# Minibinder mutations against the copper chaperone PCu(A)C

The target is the copper chaperone PCu(A)C from Psychromonas.

Target sequence: MKLINSLFLTTTLLLSCLANATTFSVEDAYIRATPPHTQNTAAFMHINNNSDKSLKLVAASSDIAERVELHSHTMSDGMMKMRQVDDIAINANAYTELRPGSFHVMFFDLKAPLAEGTTIKLKLYFDNGDEIIVDAPVKKITMQTKIKHNH

Starting binder: NEKLLRVLKKMKDFSLKKADEALEKESSKKNLEALSNLRFMLEMYYIQIGEALEKGDDKKALTLLKGAVEQQKEFFDEEIVEELKKIYEEANQ

All structures and binding effects here were computed, and none was measured in an experiment.

## The central helix and its neighbours

The first candidate carried the binder mutations Y45V and D77Y, and its predicted affinity was about the same as the starting design's. Tyr45 had rested against target Pro35 and hydrogen-bonded to the Pro36 backbone, while Asp77 had held the target's Ile147–His149 stretch. The binder now docked differently, with Val45 against target Met80 and Tyr77 free, so the tie said little about the original contacts. The starting design remained the current lead.

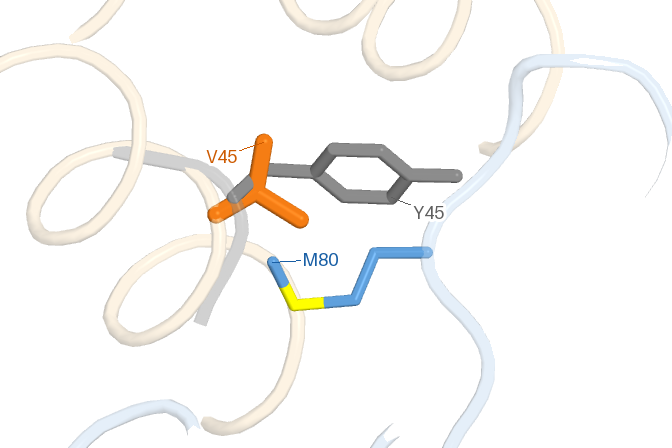
Y45V near target Met80, with the old binder laid onto the new pose; old side chains are gray, new ones orange and target residues blue. In every panel, a dashed line is a polar contact in that particular model; the text follows the consensus of the predictions, so the two can differ.

K12R with Q71E gave higher predicted affinity and became the current lead. In helix 3, Glu71 kept the glutamine's contact with target Pro36 and added a salt bridge to Arg32. That charge pairing was the likelier benefit, since Arg12 lacked even the lysine's faint contact with target Met79.

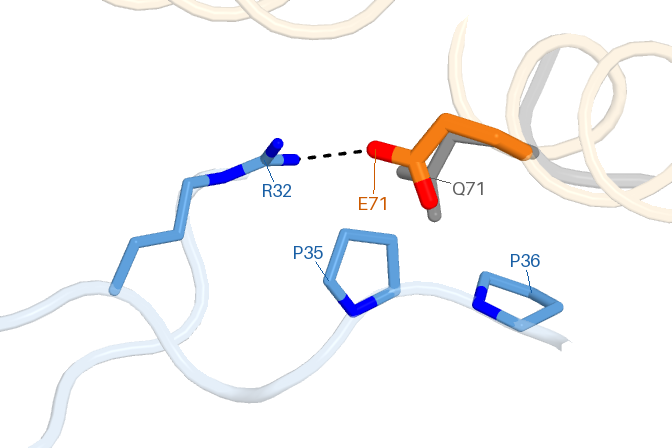
Q71E with target Arg32, Pro35 and Pro36.

Predicted affinity was far lower with L35F and E43M, both in helix 2. Leu35 had touched target Met143 and Ile147, whereas phenylalanine reached only Ile147. Met43 lay along target His73 and Met80–Met82 but could not replace the glutamate's hydrogen bond to His73. Binder Gln48 also lost its bonds to target Thr38 and Asn40.

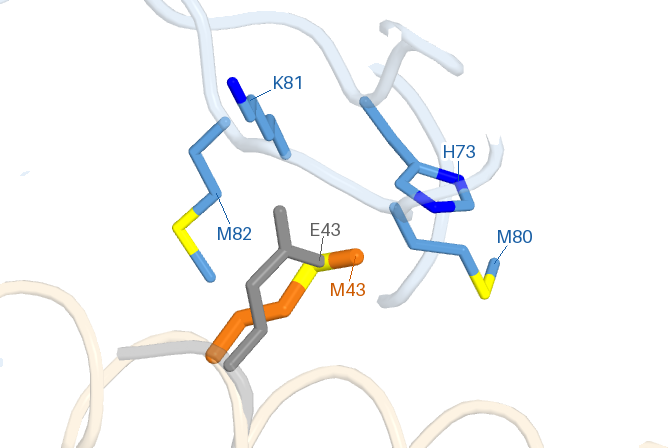
E43M with target His73, Met80, Lys81 and Met82.

N31G and R39V lowered predicted affinity. Asn31 had leaned on target Met143, which glycine hardly reached, and Val39 lost the arginine's slight contact with target Met80. Both new residues favor helices less, which may have unsettled helix 2.

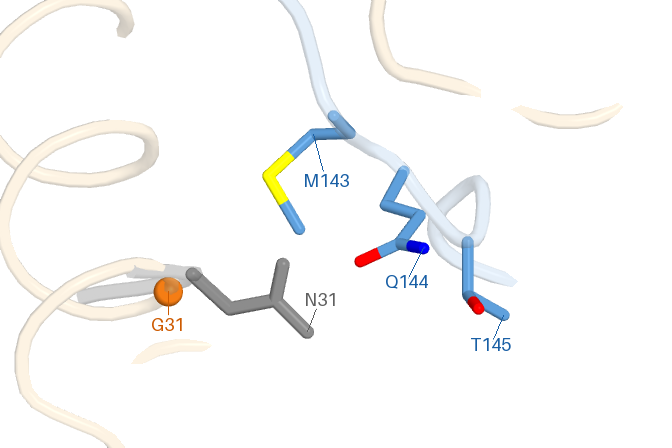
N31G beside target Met143, Gln144 and Thr145.

The K30S and F75Q candidate had essentially unchanged predicted affinity and was not kept. Ser30 let go of target Gln144. Gln75 lost the ring's contact with target Met143 but retained the backbone hydrogen bond to Ile147. New helix 2 contacts with target Pro100, Ile141 and Thr142 may have compensated.

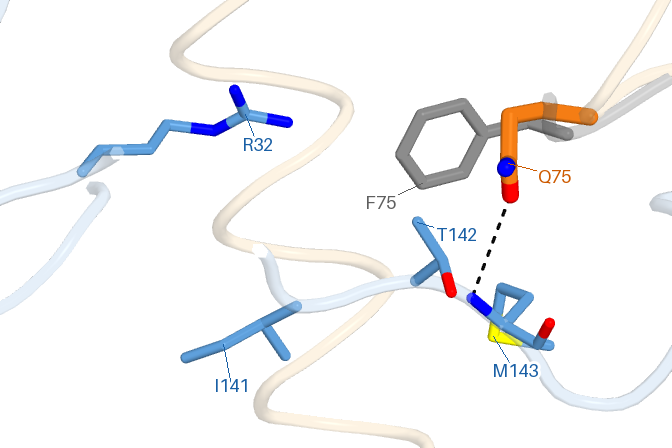
F75Q with target Arg32, Ile141, Thr142 and Met143.

Combining M41P with E74Y left predicted affinity far lower. Met41 had covered target Arg32 and Pro35, which proline only grazed, and a mid-helix proline probably distorted the backbone. Tyr74 gave up the salt bridge to target Lys140, and binder residues 31, 34 and 35 came away from Met143.

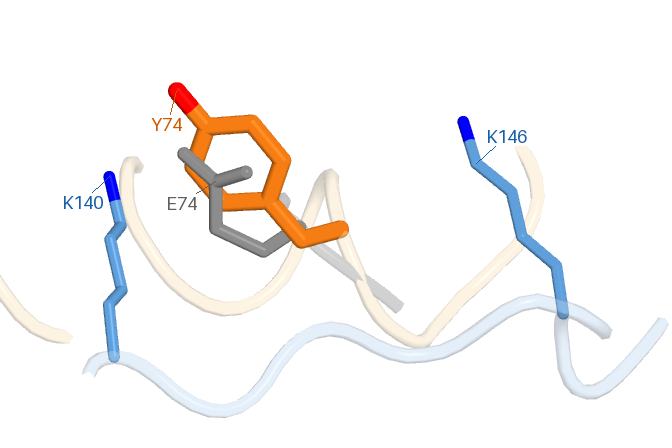
E74Y with target Lys140 and Lys146.

With E43D and E71K, predicted affinity was lower. The binder adopted another pose, in which Asp43 left target His73 to pair with Arg32, while Lys71 moved to target Met79 and Met80. Placing a positive charge where glutamate had faced arginine plausibly disfavored the original arrangement.

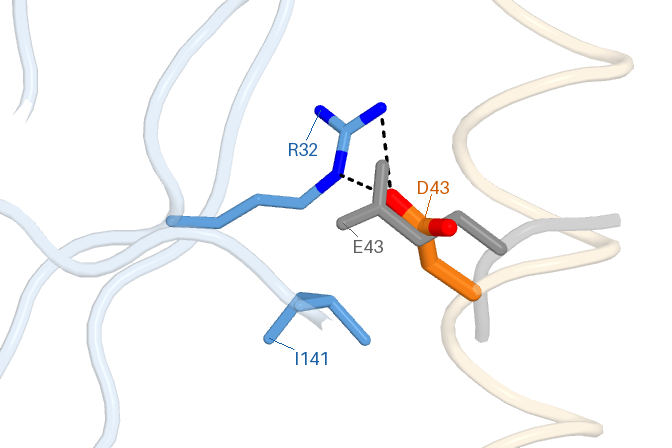
E43D with target Arg32 and Ile141, the old binder laid onto the new pose.

## Helix 2, from the target's tail to its sheet

K30M and L38A also lowered predicted affinity. Met30 touched target Gln144 as lysine had, but Ala38 lost the leucine's marginal contact with target Ile147. The pose shifted, and binder Ala22 and Leu35 left Ile147 too, suggesting that Leu38 had helped support this hydrophobic patch.

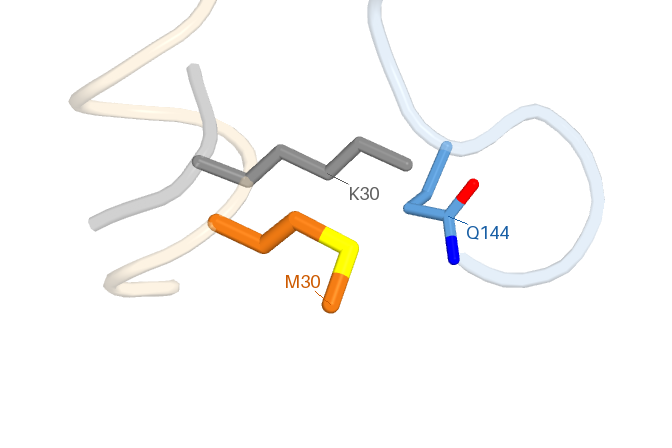
K30M beside target Gln144.

Predicted affinity was much lower for L35V with F40Y. Phe40 had nestled among target Ala42, Phe44, His73, Met82 and His104, whereas tyrosine settled against only Phe44 and Pro100. Its hydroxyl may have been hard to accommodate, but the shorter Val35 also lost target Met143 and Ile147, so either mutation could have been responsible.

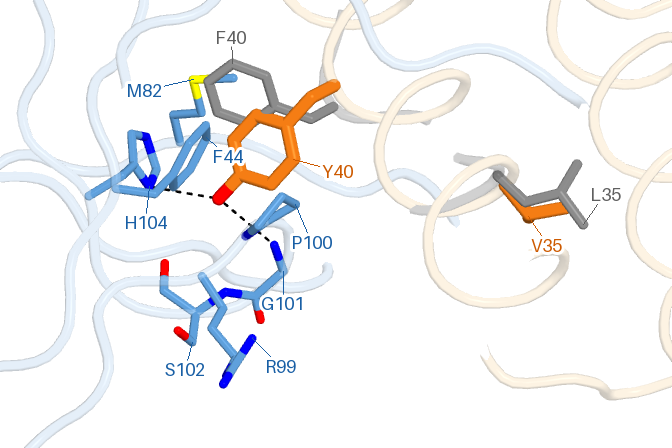
F40Y and L35V, with target Phe44, Met82, Arg99–Ser102 and His104.

The next candidate, A22L with L35A, had far lower predicted affinity as well. Both original residues had touched target Ile147. In the shifted pose, Leu22 merely brushed target Thr145 and Ala35 made no lasting contact. Moving bulk from helix 2 to helix 1 apparently failed to rebuild the patch.

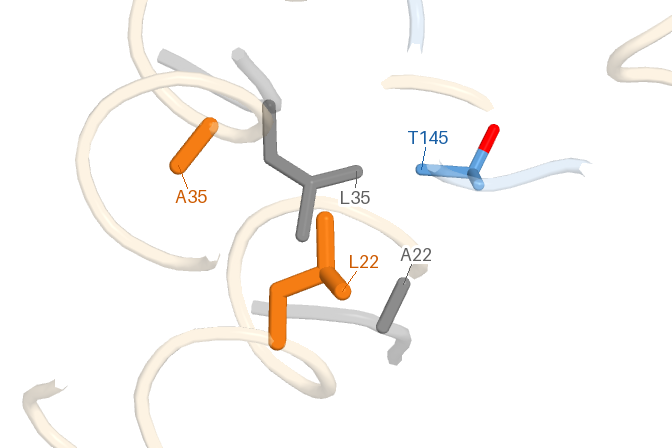
A22L and L35A near target Thr145, the old binder laid onto the new pose.

I47L and G67L produced a much lower predicted affinity. Ile47 had sat against target Met82, but leucine only skimmed Met82, Met106 and Phe108. Leu67 pressed on target His37 where glycine had left room. That bulk may have pushed the binder askew, since its distant residues 30, 31 and 34 lost target Met143 and Gln144.

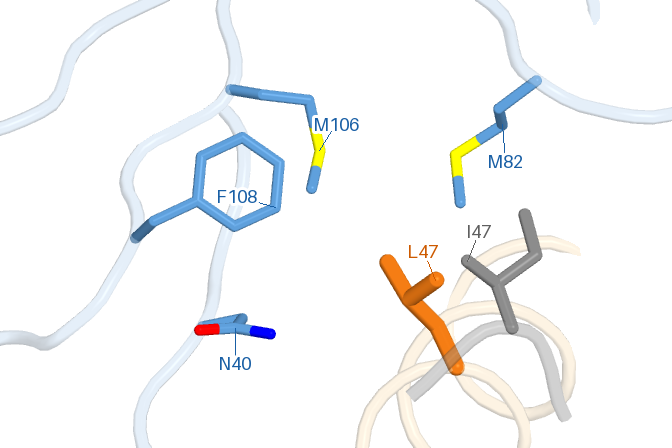
I47L with target Asn40, Met82, Met106 and Phe108.

For M44A with D77H, predicted affinity was lower. Met44 had reached target Asn40 and Met106, beyond the span of alanine. His77 preserved the backbone bond to target Ile147 and touched Lys146 and Lys148, but lost the bond to the His149 backbone. Removing an acid beside these lysines may also have hurt.

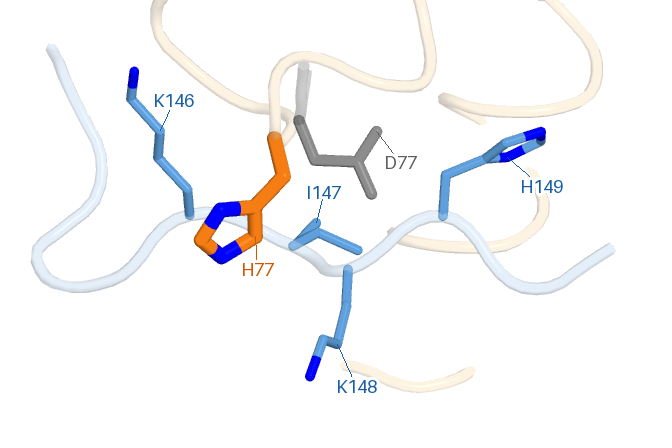
D77H along target Lys146, Ile147, Lys148 and His149.

R39F and F75L brought predicted affinity far lower. Leu75 retained the phenylalanine's contacts with target Met143 and Ile147, and Phe39 lost only a faint touch on target Met80. Although binder Gln48 lost its bond to target Thr38 and Glu70 left Pro36, the contacts did not explain so large a drop.

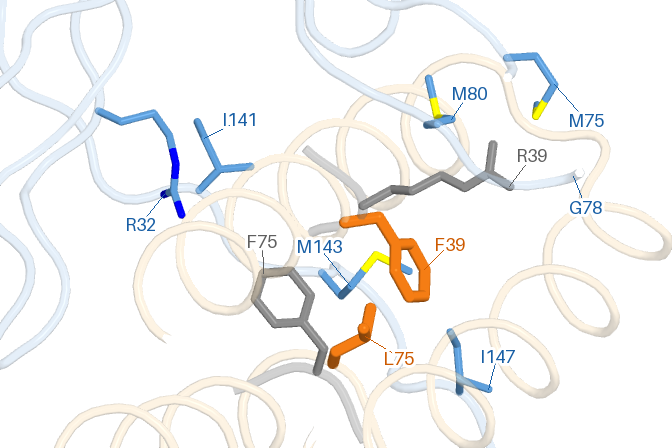
F75L and R39F, with target Arg32, Met75, Gly78, Met80, Ile141, Met143 and Ile147.

## Around the target's Pro35–Thr38 loop

Predicted affinity was higher with M41T and I47Q, and this candidate became the current lead. Thr41 stayed against target Arg32 and Pro35 and added a hydrogen bond to Arg32, though binder Glu71 lost its salt bridge there. Gln47 kept contact with target Met82 and bonded to its backbone. Unlike the earlier proline and leucine, both residues added a polar bond while preserving packing, which probably helped.

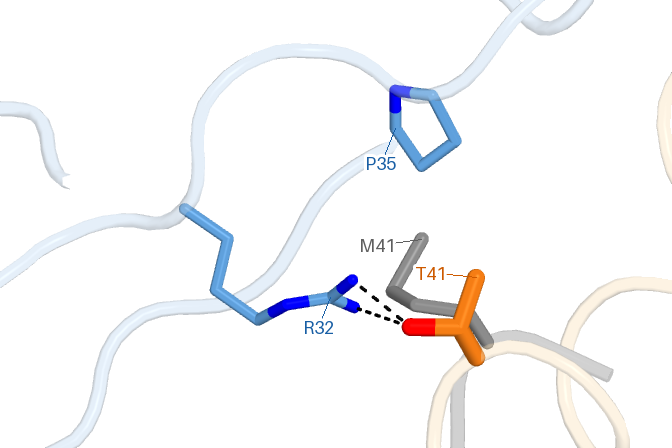
M41T with target Arg32 and Pro35.

Y45G with K73E made predicted affinity far lower. Glu73 kept the backbone bond to target Lys146, but Gly45 lost the tyrosine's contacts with target Pro35 and Thr38 and its bond to the Pro36 backbone. Binder Gln47 lost its new bond too. Since valine had been tolerated in a different pose, glycine's flexibility may have mattered alongside the missing ring.

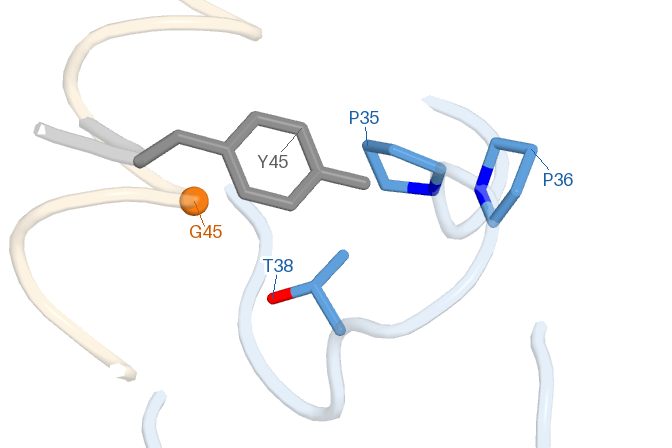
Y45G beside target Pro35, Pro36 and Thr38.

The helix 3 mutations K66Q and A68V gave higher predicted affinity, making this the current lead. Gln66 settled against target His37, which lysine had scarcely reached, and binder Glu71 regained its salt bridge to target Arg32. Neither alanine nor valine at position 68 engaged the target, so any contribution probably came through the binder's own packing.

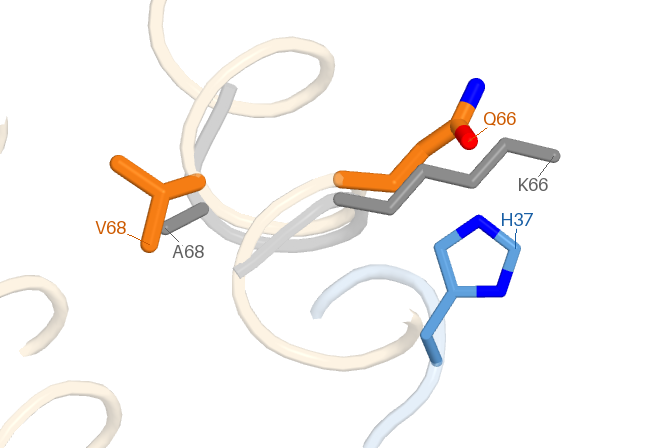
K66Q and A68V, with target His37.

## The tail edge and the central pocket

With N31S and I80D, predicted affinity was far lower. Asn31 had touched target Met143 and bonded to the Gln144 backbone, and serine did neither. Asp80 replaced the isoleucine's nonpolar contact with target His149 with a hydrogen bond, possibly at a cost to helix 4 packing. Binder Arg12 also came close to the like-charged target Lys81.

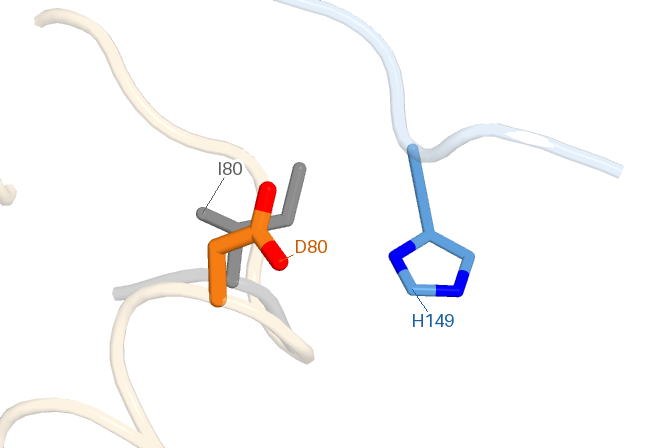
I80D with target His149, the old binder laid onto the new pose.

F40M together with E74Q yielded much lower predicted affinity. Met40 kept target Phe44, His73, Pro100 and His104 but lost Ala42 and Met82, suggesting that a flexible chain filled the pocket less well than a ring. Neutral Gln74 traded the salt bridge to target Lys140 for contact with Ile147, and the pose shifted.

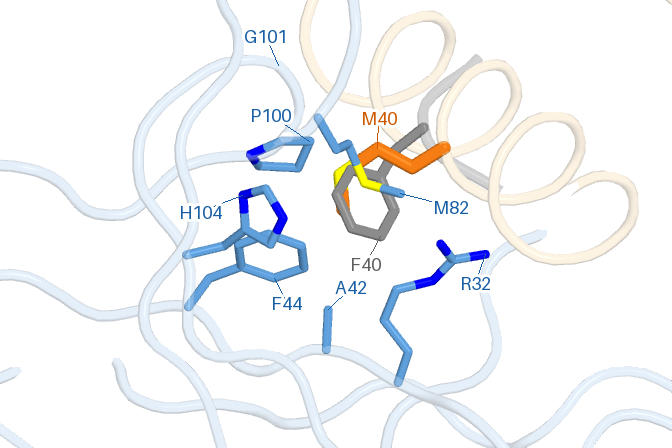
F40M with target Arg32, Ala42, Phe44, Met82, Pro100, Gly101 and His104.

## What the target wants from a binder

The best design carried K12R, M41T, I47Q, K66Q, A68V and Q71E. Its interface was modelled with confidence, and its predicted affinity was far higher than the starting design's.

Final binder: NEKLLRVLKKMRDFSLKKADEALEKESSKKNLEALSNLRFTLEMYYQQIGEALEKGDDKKALTLLQGVVEEQKEFFDEEIVEELKKIYEEANQ

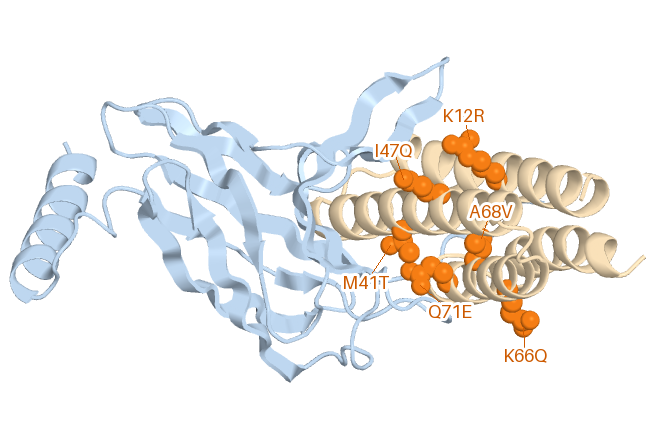
The final complex, with the target pale blue, the binder pale orange and side chains that differ from the start as orange spheres.

Because mutations came in pairs, preferences at single positions remain inferences. The predictions favor a hydrophobic centre on binder helix 2: phenylalanine at 40 against the target's sheet, methionine at 44 reaching target Met106, leucine at 35 against target Met143, and tyrosine at 45 on the target's Pro35–Thr38 loop.

Around that centre, they favor matched polar side chains. Binder Thr41 and Glu71 engaged target Arg32, Glu43 bonded to target His73, and Glu74 paired with target Lys140. Binder Gln47 and Asn31 bonded to the backbone of target Met82 and Gln144, respectively, and Gln66 lay against target His37. Binder residues 75 and 77 held target Ile147 through backbone bonds that survived several side-chain changes.

The predictions disfavor proline or glycine in helix 2, resizing binder Leu35, replacing Phe40, and removing the acids at 71 and 74. Bulk at binder position 67 and nonpolar residues at 39 also appeared only in candidates with lower predicted affinity.